Target, a hydrogenase maturation protease from Candidatus Firestonebacteria: MKEKKAVIIGIGSVLRKDDALGVRIVEVFEKKKSFGKKARLVCGDISGLDILKYFEKDVKVIVIDAADMKLPLGTVKAFKPEEIITKIEGPSGSTHGFNLTHTLEIAKSLNMADSIVIIGVQPDDASFGLELSKEIRILFPRIVKETAKIITALL

Starting design, a 68-residue minibinder with three helices: DVIVEAIEKKSRSELRKLLRLLREAYREQRERIRREAASGGGASPDSLEILRFLRRVIRLIEETLARQ

A model of the two together, with the target as the first chain:
Amino acid sequence: MKEKKAVIIGIGSVLRKDDALGVRIVEVFEKKKSFGKKARLVCGDISGLDILKYFEKDVKVIVIDAADMKLPLGTVKAFKPEEIITKIEGPSGSTHGFNLTHTLEIAKSLNMADSIVIIGVQPDDASFGLELSKEIRILFPRIVKETAKIITALL
Amino acid sequence: DVIVEAIEKKSRSELRKLLRLLREAYREQRERIRREAASGGGASPDSLEILRFLRRVIRLIEETLARQ
Repeated sequence: MKEKKAVIIGIGSVLRKDDALGVRIVEVFEKKKSFGKKARLVCGDISGLDILKYFEKDVKVIVIDAADMKLPLGTVKAFKPEEIITKIEGPSGSTHGFNLTHTLEIAKSLNMADSIVIIGVQPDDASFGLELSKEIRILFPRIVKETAKIITALL
Repeated sequence: DVIVEAIEKKSRSELRKLLRLLREAYREQRERIRREAASGGGASPDSLEILRFLRRVIRLIEETLARQ
């Protein structure tokens, strides 16, 4: 039996300001060695389909992604895959678009993980840039704390 | 096999919806592999493994639908 019970995957482009939020949050967790042996930490500019390589039948999957939820900047919110699919039928939604939601729907339909949760973080600016936007940088410590709080409740 | 069990429990309607989604994913993955090859880095082994996985699941669903 594996000792790790979850994989926490931060996704986004580090070349596009707040699109990197998922990556930046997991980088903090890596530095702090957050969650101990309960969770594997992974981050990068992972395409929607590549994420499947981290899925295992008895593992909880938690994906952290910048998402336009039409909420105040830096809002952190958790969704199940079916909640995103129901709420996102047009072009608006997660900054990684329709491919991520389709991938998670496939994974859920095929029972490829114990559970799948998406943690969305409301960005300010995802244009080209190597740093989080100014407003998001100010909020970032709170964003990390709230994300960790949600993850701890899921573990 | 968990995937075989999941497929066997689904209705024909659910399988057709899933098949459409998987075929879209397969097309996108092929296009991504083509871009990787063109960019000079070559197609990654992980990208190829995902493509093989999608093909296998598509075939399983097609076979299941054909039996019913």

The site on the target had two main helical stretches. One carried Leu49, Asp50, Leu52 and Lys53; the other carried Glu105, Ile106, Ser109, Leu110 and Met112. Nearby loops supplied Ser47, Gly97, Phe98 and Asn111. In the starting design, the binder's helix 1 lay against the target's Leu110 and Asn111, helix 2 ran from Ile106 to Leu49, and helix 3 reached Asp50, Lys53 and Met112.

All structures and outcomes here were computed from predicted models of the interface, not measured. Each round changed three binder residues together and was compared with the baseline, the best design up to that point.

## Round 1

Changing Val2 to Leu, Glu28 to Tyr and Ile50 to Tyr put the design far behind in the prediction. The binder's Val2 had touched the target's Lys57 and Asn111, and its Ile50 the target's Leu49 and Asp50, while Glu28 had no steady partner. The variant could not be placed reliably, so crowding by the bulky Tyr50 remained only a guess.

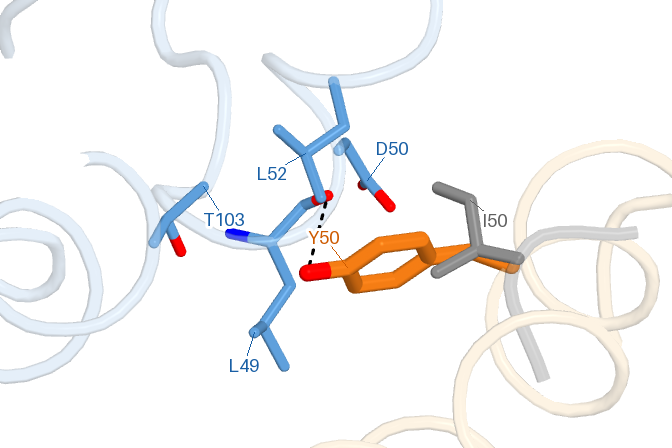
Binder Ile50 to Tyr beside target Leu49, Asp50 and Leu52, with the old side chain gray, the new one orange and the target's residues blue. Here and below, any dashes link polar atoms that lie close in one sampled model; the text follows the consensus of the predictions, so the two can differ.

## Round 2

Lys17 to Arg, Glu28 to Trp and Asp46 to Ser came out ahead in the prediction, and all three entered the baseline. In helix 2, two previously unengaged positions found partners: Arg17 formed a salt bridge with the target's Glu105, and Trp28 spread its broad ring against the target's Leu49, Gly97 and Phe98. Those gains probably outweighed the salt bridge to the target's Lys53 that was lost with Asp46.

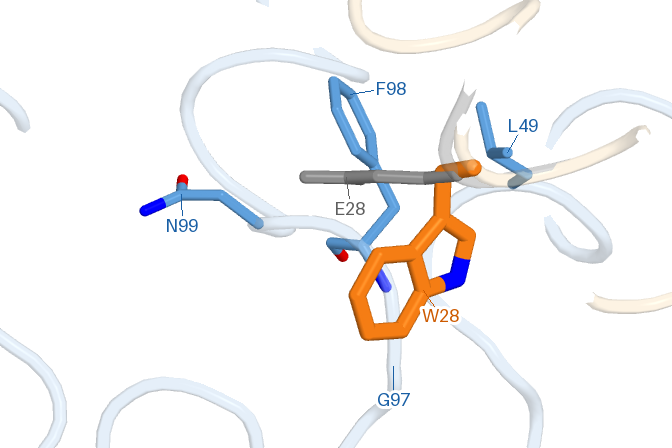
Binder Glu28 to Trp, with target Leu49, Gly97 and Phe98.

## Round 3

Arg17 to Lys, Trp28 to Arg and Phe53 to Ile were computed to be strongly unfavorable, and no dependable binding arrangement emerged. The changes removed the arginine paired with the target's Glu105, the ring covering its Leu49 and Phe98, and the ring resting on its Met112. Any of these losses could have mattered.

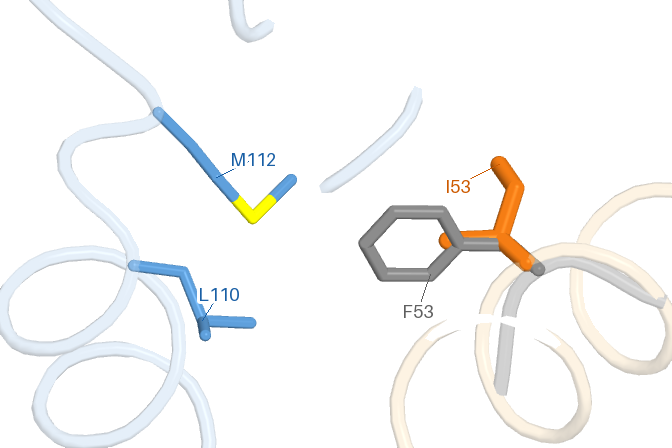
Binder Phe53 to Ile, overlaid on the baseline's pose near target Leu110 and Met112.

## Round 4

With Lys10 to Phe, Glu24 to Ala and Phe53 to Tyr, the design fell far behind in the prediction. In the baseline, Lys10, in the loop after helix 1, hydrogen-bonded to the backbone of the target's Ser109, and Glu24 leaned on the target's Phe98. A phenylalanine side chain cannot donate that bond, and Tyr53 added a polar hydroxyl where the neighbor had been the target's greasy Met112. The variant's position was too uncertain to check either explanation.

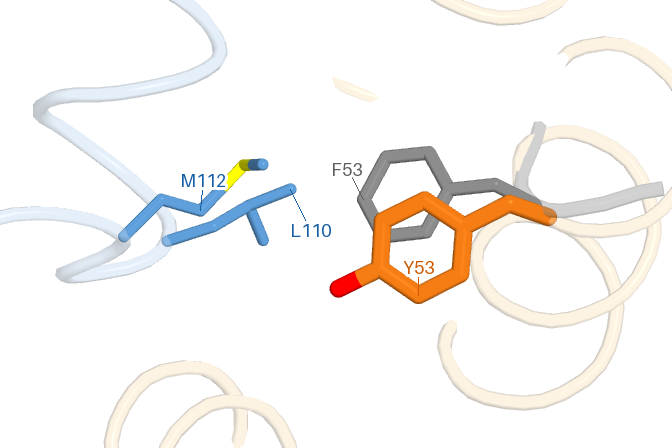
Binder Phe53 to Tyr, superimposed on the baseline's pose beside target Leu110 and Met112.

## Round 5

Ala6 to Lys, Ser46 to Asn and Val57 to Ala were computed to be unfavorable. Asn46 gained a hydrogen bond to the target's Asp50, but the binder's positions 3, 6 and 57 all lost contact with the target's Leu110. Although the binder's Phe53 picked up that leucine, thinner nonpolar cover around it was a likely cost.

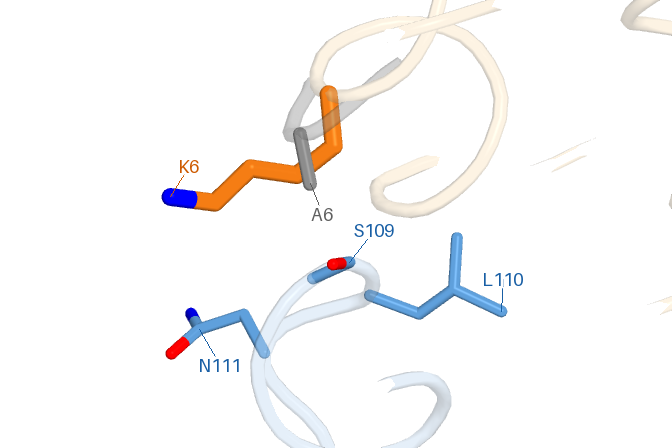
Binder Ala6 to Lys, with target Ser109, Leu110 and Asn111.

## Round 6

The variant with Ile3 to Thr, Glu24 to Gly and Trp28 to Phe came out behind in the prediction. Thr3 only grazed the target's Leu110, which also lost the binder's Ile7 and Leu18. Gly24 and Phe28 both missed the target's Phe98, though Phe28 still reached its Leu49. Packing thus receded at both ends of the site, and glycine may also have loosened helix 2.

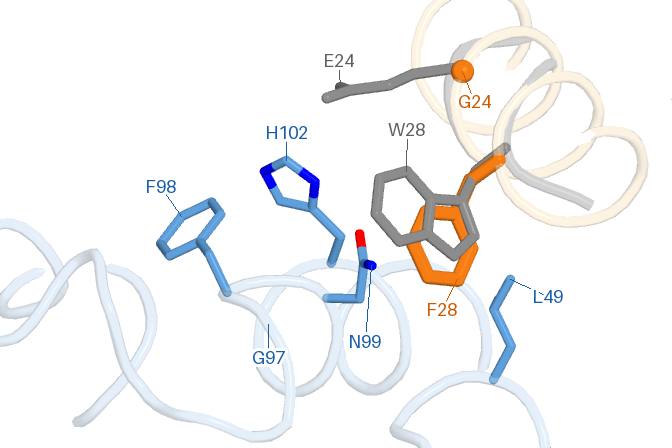
Binder Trp28 to Phe and Glu24 to Gly, near target Leu49, Gly97 and Phe98.

## Round 7

Leu22 to Met, Ala25 to Gly and Phe53 to Tyr were computed to be very unfavorable. Met22 stayed on the target's Ile106. Gly25, lacking alanine's methyl group, traded packing on the target's Leu49 and Phe98 for a backbone hydrogen bond to its His102, and Tyr53 left the target's Met112 for its Lys53. The binder's Leu18 also came away from the target's Ile106 and Ser109, so lost packing plausibly outweighed the new bond.

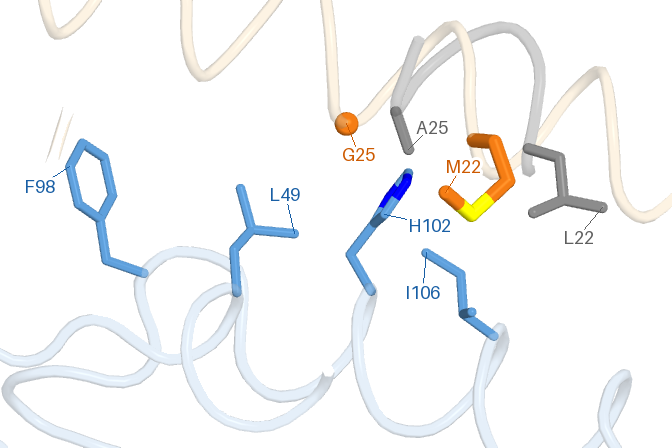
Binder Ala25 to Gly and Leu22 to Met, with target Leu49, Phe98, His102 and Ile106.

## Round 8

Val2 to Asp, Ile3 to Met and Arg17 to Ile left the design well behind in the prediction. Met3 kept its hold on the target's Leu110, and Asp2 still touched the target's Lys57, though no longer its Asn111. The clearest loss was the salt bridge to the target's Glu105, which the short, uncharged Ile17 could not make.

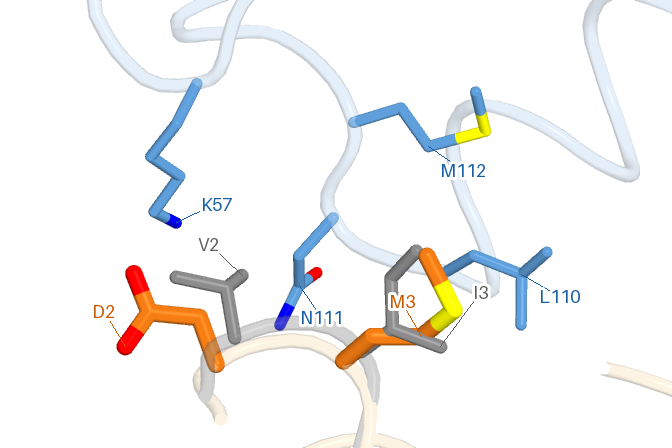
Binder Val2 to Asp and Ile3 to Met, with target Lys57, Leu110 and Asn111.

## Round 9

Val2 to Glu, Trp28 to Phe and Ile50 to Leu came out about level in the prediction, so the baseline stood. This time Phe28 covered the target's Leu49, Gly97 and Phe98 and also its Ser47, suggesting that the smaller ring could serve. Leu50 exchanged the target's Asp50 for its Leu52 and Lys53 while staying on Leu49. Lost packing by the binder's positions 2, 24 and 29 may have offset any gain.

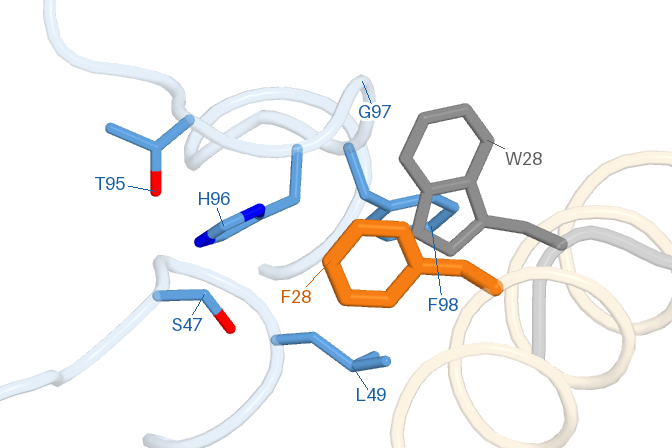
Binder Trp28 to Phe, with target Ser47, Leu49, Gly97 and Phe98.

## Round 10

Changing Leu22 to Ile, Glu24 to Phe and Ile50 to Leu was computed to be roughly neutral, and none was kept. Each new side chain met the same target partners as before: Ile106 for position 22, Phe98 for 24, and Leu49 and Asp50 for 50. Elsewhere, the binder's Arg32 and Ser46 gained hydrogen bonds while its Leu18 lost packing, apparently an even trade.

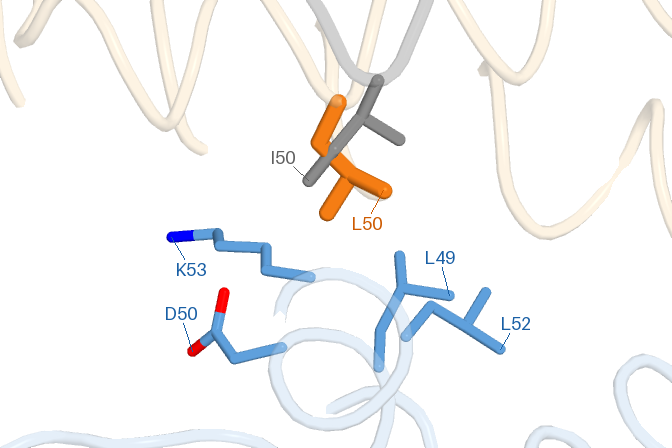
Binder Ile50 to Leu, with target Leu49, Asp50, Leu52 and Lys53.

## Round 11

Ile3 to Thr, Leu18 to Phe and Leu21 to Phe came out far behind in the prediction. Phe21 extended to the target's Pro91, but Phe18 lost the target's Ile106 and Thr3 hardly reached its Leu110. The larger rings may have disturbed the fit of helix 2, whose Ala25 also left the target's Leu49. New hydrogen bonds to the target's Asp50 and Lys53 did not compensate.

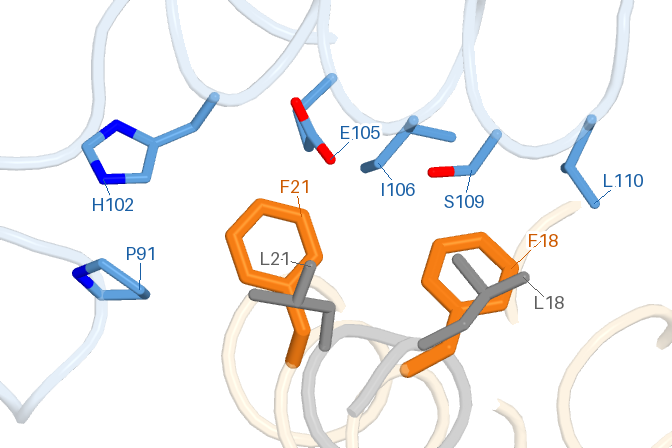
Binder Leu21 to Phe and Leu18 to Phe, with target Pro91, Ile106, Ser109 and Leu110.

## Round 12

Arg17 to Glu, Gln29 to Gly and Val57 to Phe were computed to be highly unfavorable, and the binder had no well-defined placement. Glu17 would be expected to repel the target's Glu105. Gly29 removed a side chain that had touched the target's Leu49, and Phe57 put a large ring where valine had fitted against its Leu110.

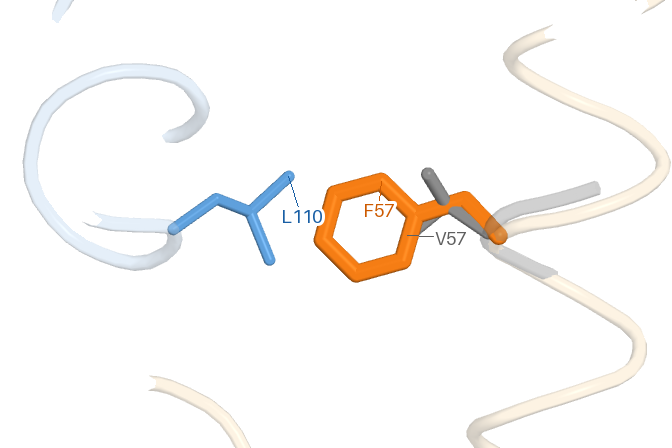
Binder Val57 to Phe, laid over the baseline's pose next to target Leu110.

## Round 13

After Val2 to Ala, Lys10 to Asn and Arg17 to Lys, the design was far behind in the prediction. Ala2 made no steady contact, Asn10 lost the hydrogen bond to the target's Ser109, and the binder's Ile3 and Ile7 slipped off the target's Leu110. Lys17 kept a positive charge yet did not pair with the target's Glu105, suggesting that the bridge needed arginine's reach and broad guanidinium group.

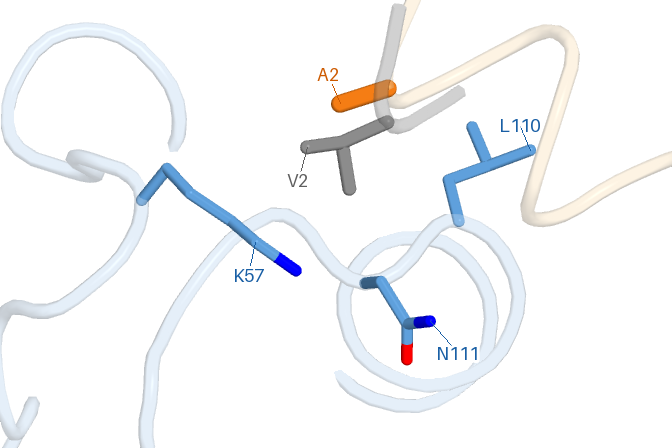
Binder Val2 to Ala, with target Lys57, Leu110 and Asn111.

## Round 14

Lys10 to Asp, Arg17 to Glu and Leu21 to Asp were computed to be strongly unfavorable. The old residues had engaged the target's Ser109 and Glu105, with Leu21 also lying on its His102 and Ile106. No trustworthy complex was obtained, but crowding acids near Glu105 would be expected to cause repulsion, and aspartate is a poor partner for nonpolar Ile106.

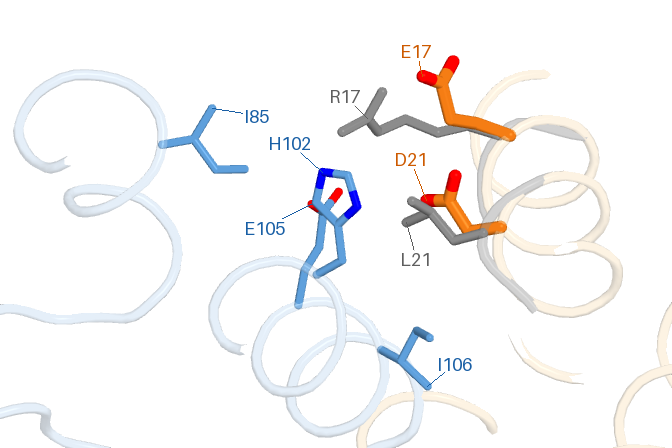
Binder Leu21 to Asp and Arg17 to Glu, overlaid on the baseline's pose near target His102, Glu105 and Ile106.

## Round 15

The combination of Lys10 to Glu, Arg17 to Glu and Phe53 to Tyr finished far behind in the prediction. Reversing both charges removed the groups that had bonded to the target's Ser109 and Glu105, and the ring that had met its Met112 became more polar. With the binder's location unresolved, these effects could not be separated.

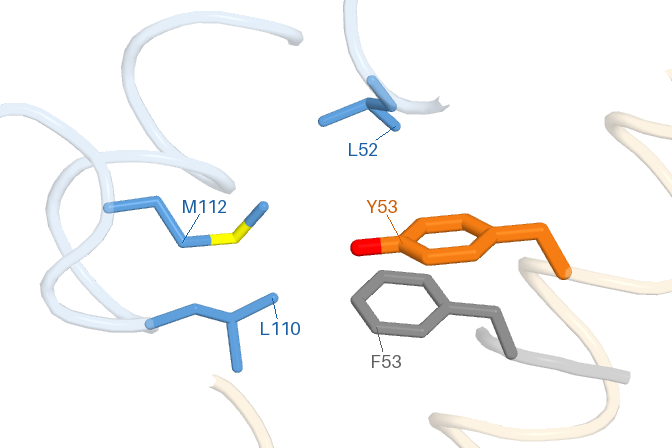
Binder Phe53 to Tyr, with target Leu52, Leu110 and Met112.

## Round 16

Ala6 to Val, Trp28 to Phe and Ile50 to Leu came out roughly even in the prediction, leaving the baseline unchanged. Phe28 and Leu50 repeated their contacts from round 9. Val6 stayed on the target's Leu110 and Asn111, but the binder's Val2 and Ile3 lost their packing, perhaps because the larger valine nudged the start of helix 1 away.

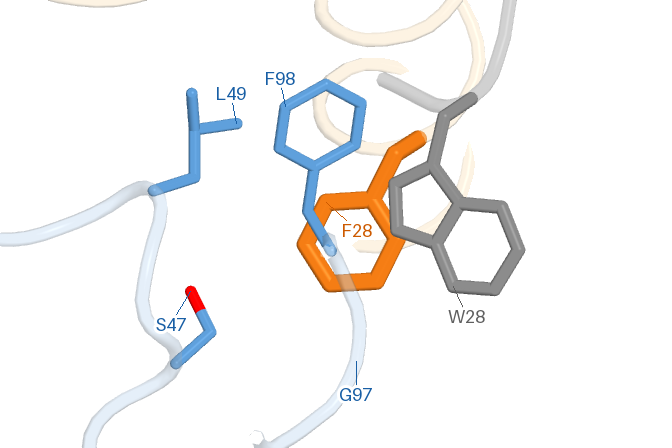
Binder Trp28 to Phe beside target Ser47, Leu49, Gly97 and Phe98.

## Round 17

Glu24 to Ala, Ser47 to Asn and Ile50 to Leu were computed to be favorable and were carried into the baseline. Ala24 still touched the target's Phe98, and Leu50 lay against its Leu49, Leu52 and Lys53. The binder's Ser47 had lacked a steady partner, whereas Asn47 hydrogen-bonded to the target's Lys53, as the binder's Ser46 now did too. Since Leu50 had appeared in three level rounds, these bonds were a plausible source of the gain, though no change was tested alone.

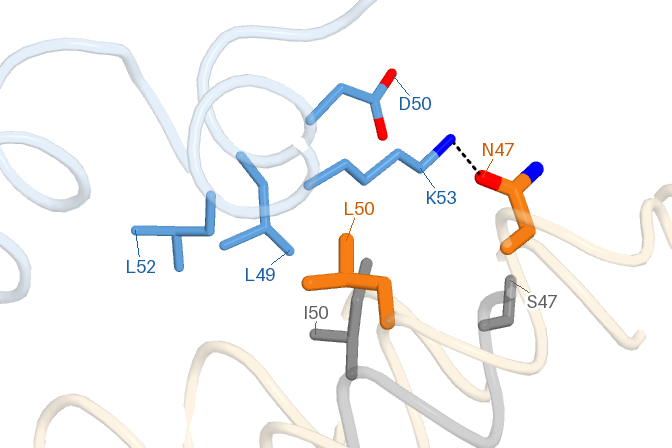
Binder Ile50 to Leu and Ser47 to Asn, with target Leu49, Asp50, Leu52 and Lys53.

## Round 18

Arg17 to Lys, Ala25 to Val and Arg32 to Asp put the variant far behind the new baseline in the prediction. The salt bridges to the target's Glu105 and Asp50 both vanished, as did the hydrogen bonds to its Lys53. The binder shifted, with Val25 meeting the target's His102 and Ile106 in place of Leu49 and Phe98. Valine may have been too bulky for alanine's niche.

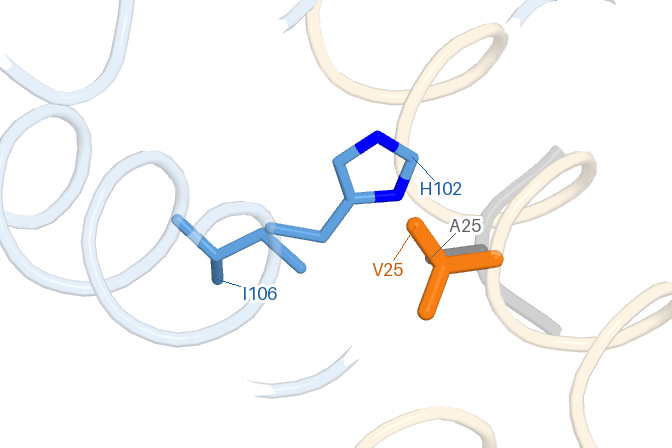
Binder Ala25 to Val near target His102 and Ile106, with the old binder laid onto the new pose.

## What the predictions favored

The best design came from round 17. It differed from the start by Lys17 to Arg, Glu24 to Ala, Glu28 to Trp, Asp46 to Ser, Ser47 to Asn and Ile50 to Leu, and its interface was modelled with confidence.

Final design: DVIVEAIEKKSRSELRRLLRLLRAAYRWQRERIRREAASGGGASPSNLELLRFLRRVIRLIEETLARQ

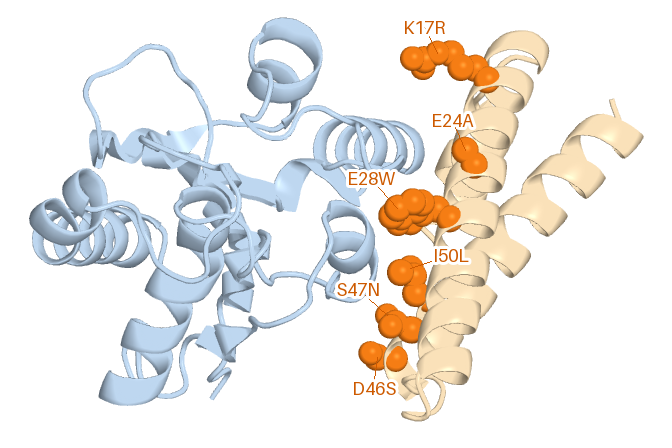
The whole final complex, with the target pale blue, the binder pale orange and side chains that differ from the start as orange spheres.

The predictions favored closely fitted nonpolar side chains over two target patches. At the target's Ile106, Leu110 and Met112, these were the binder's Ile3, Ala6, Leu18, Leu21, Leu22, Phe53 and Val57. At the target's Leu49, Leu52 and Phe98, they were a small Ala25, an aromatic at 28 (Trp, or in some settings Phe) and Leu or Ile at 50. Positions 2, 22 and 24 tolerated some variety.

Around these patches, the predictions favored matched polar partners: binder Arg17 for target Glu105, Lys10 for the backbone of Ser109, Arg32 for Asp50, and neutral hydrogen-bonding groups at 46 and 47 for Lys53.

Every variant that replaced the binder's Arg17, Lys10 or Phe53 came out far behind in the prediction. The results also argued against acids facing the target's Glu105, glycine within helix 2, large rings at binder positions 18, 21, 50 and 57, and thinner cover over the target's Leu110. Because changes always came in threes, these preferences remained inferences from patterns across rounds.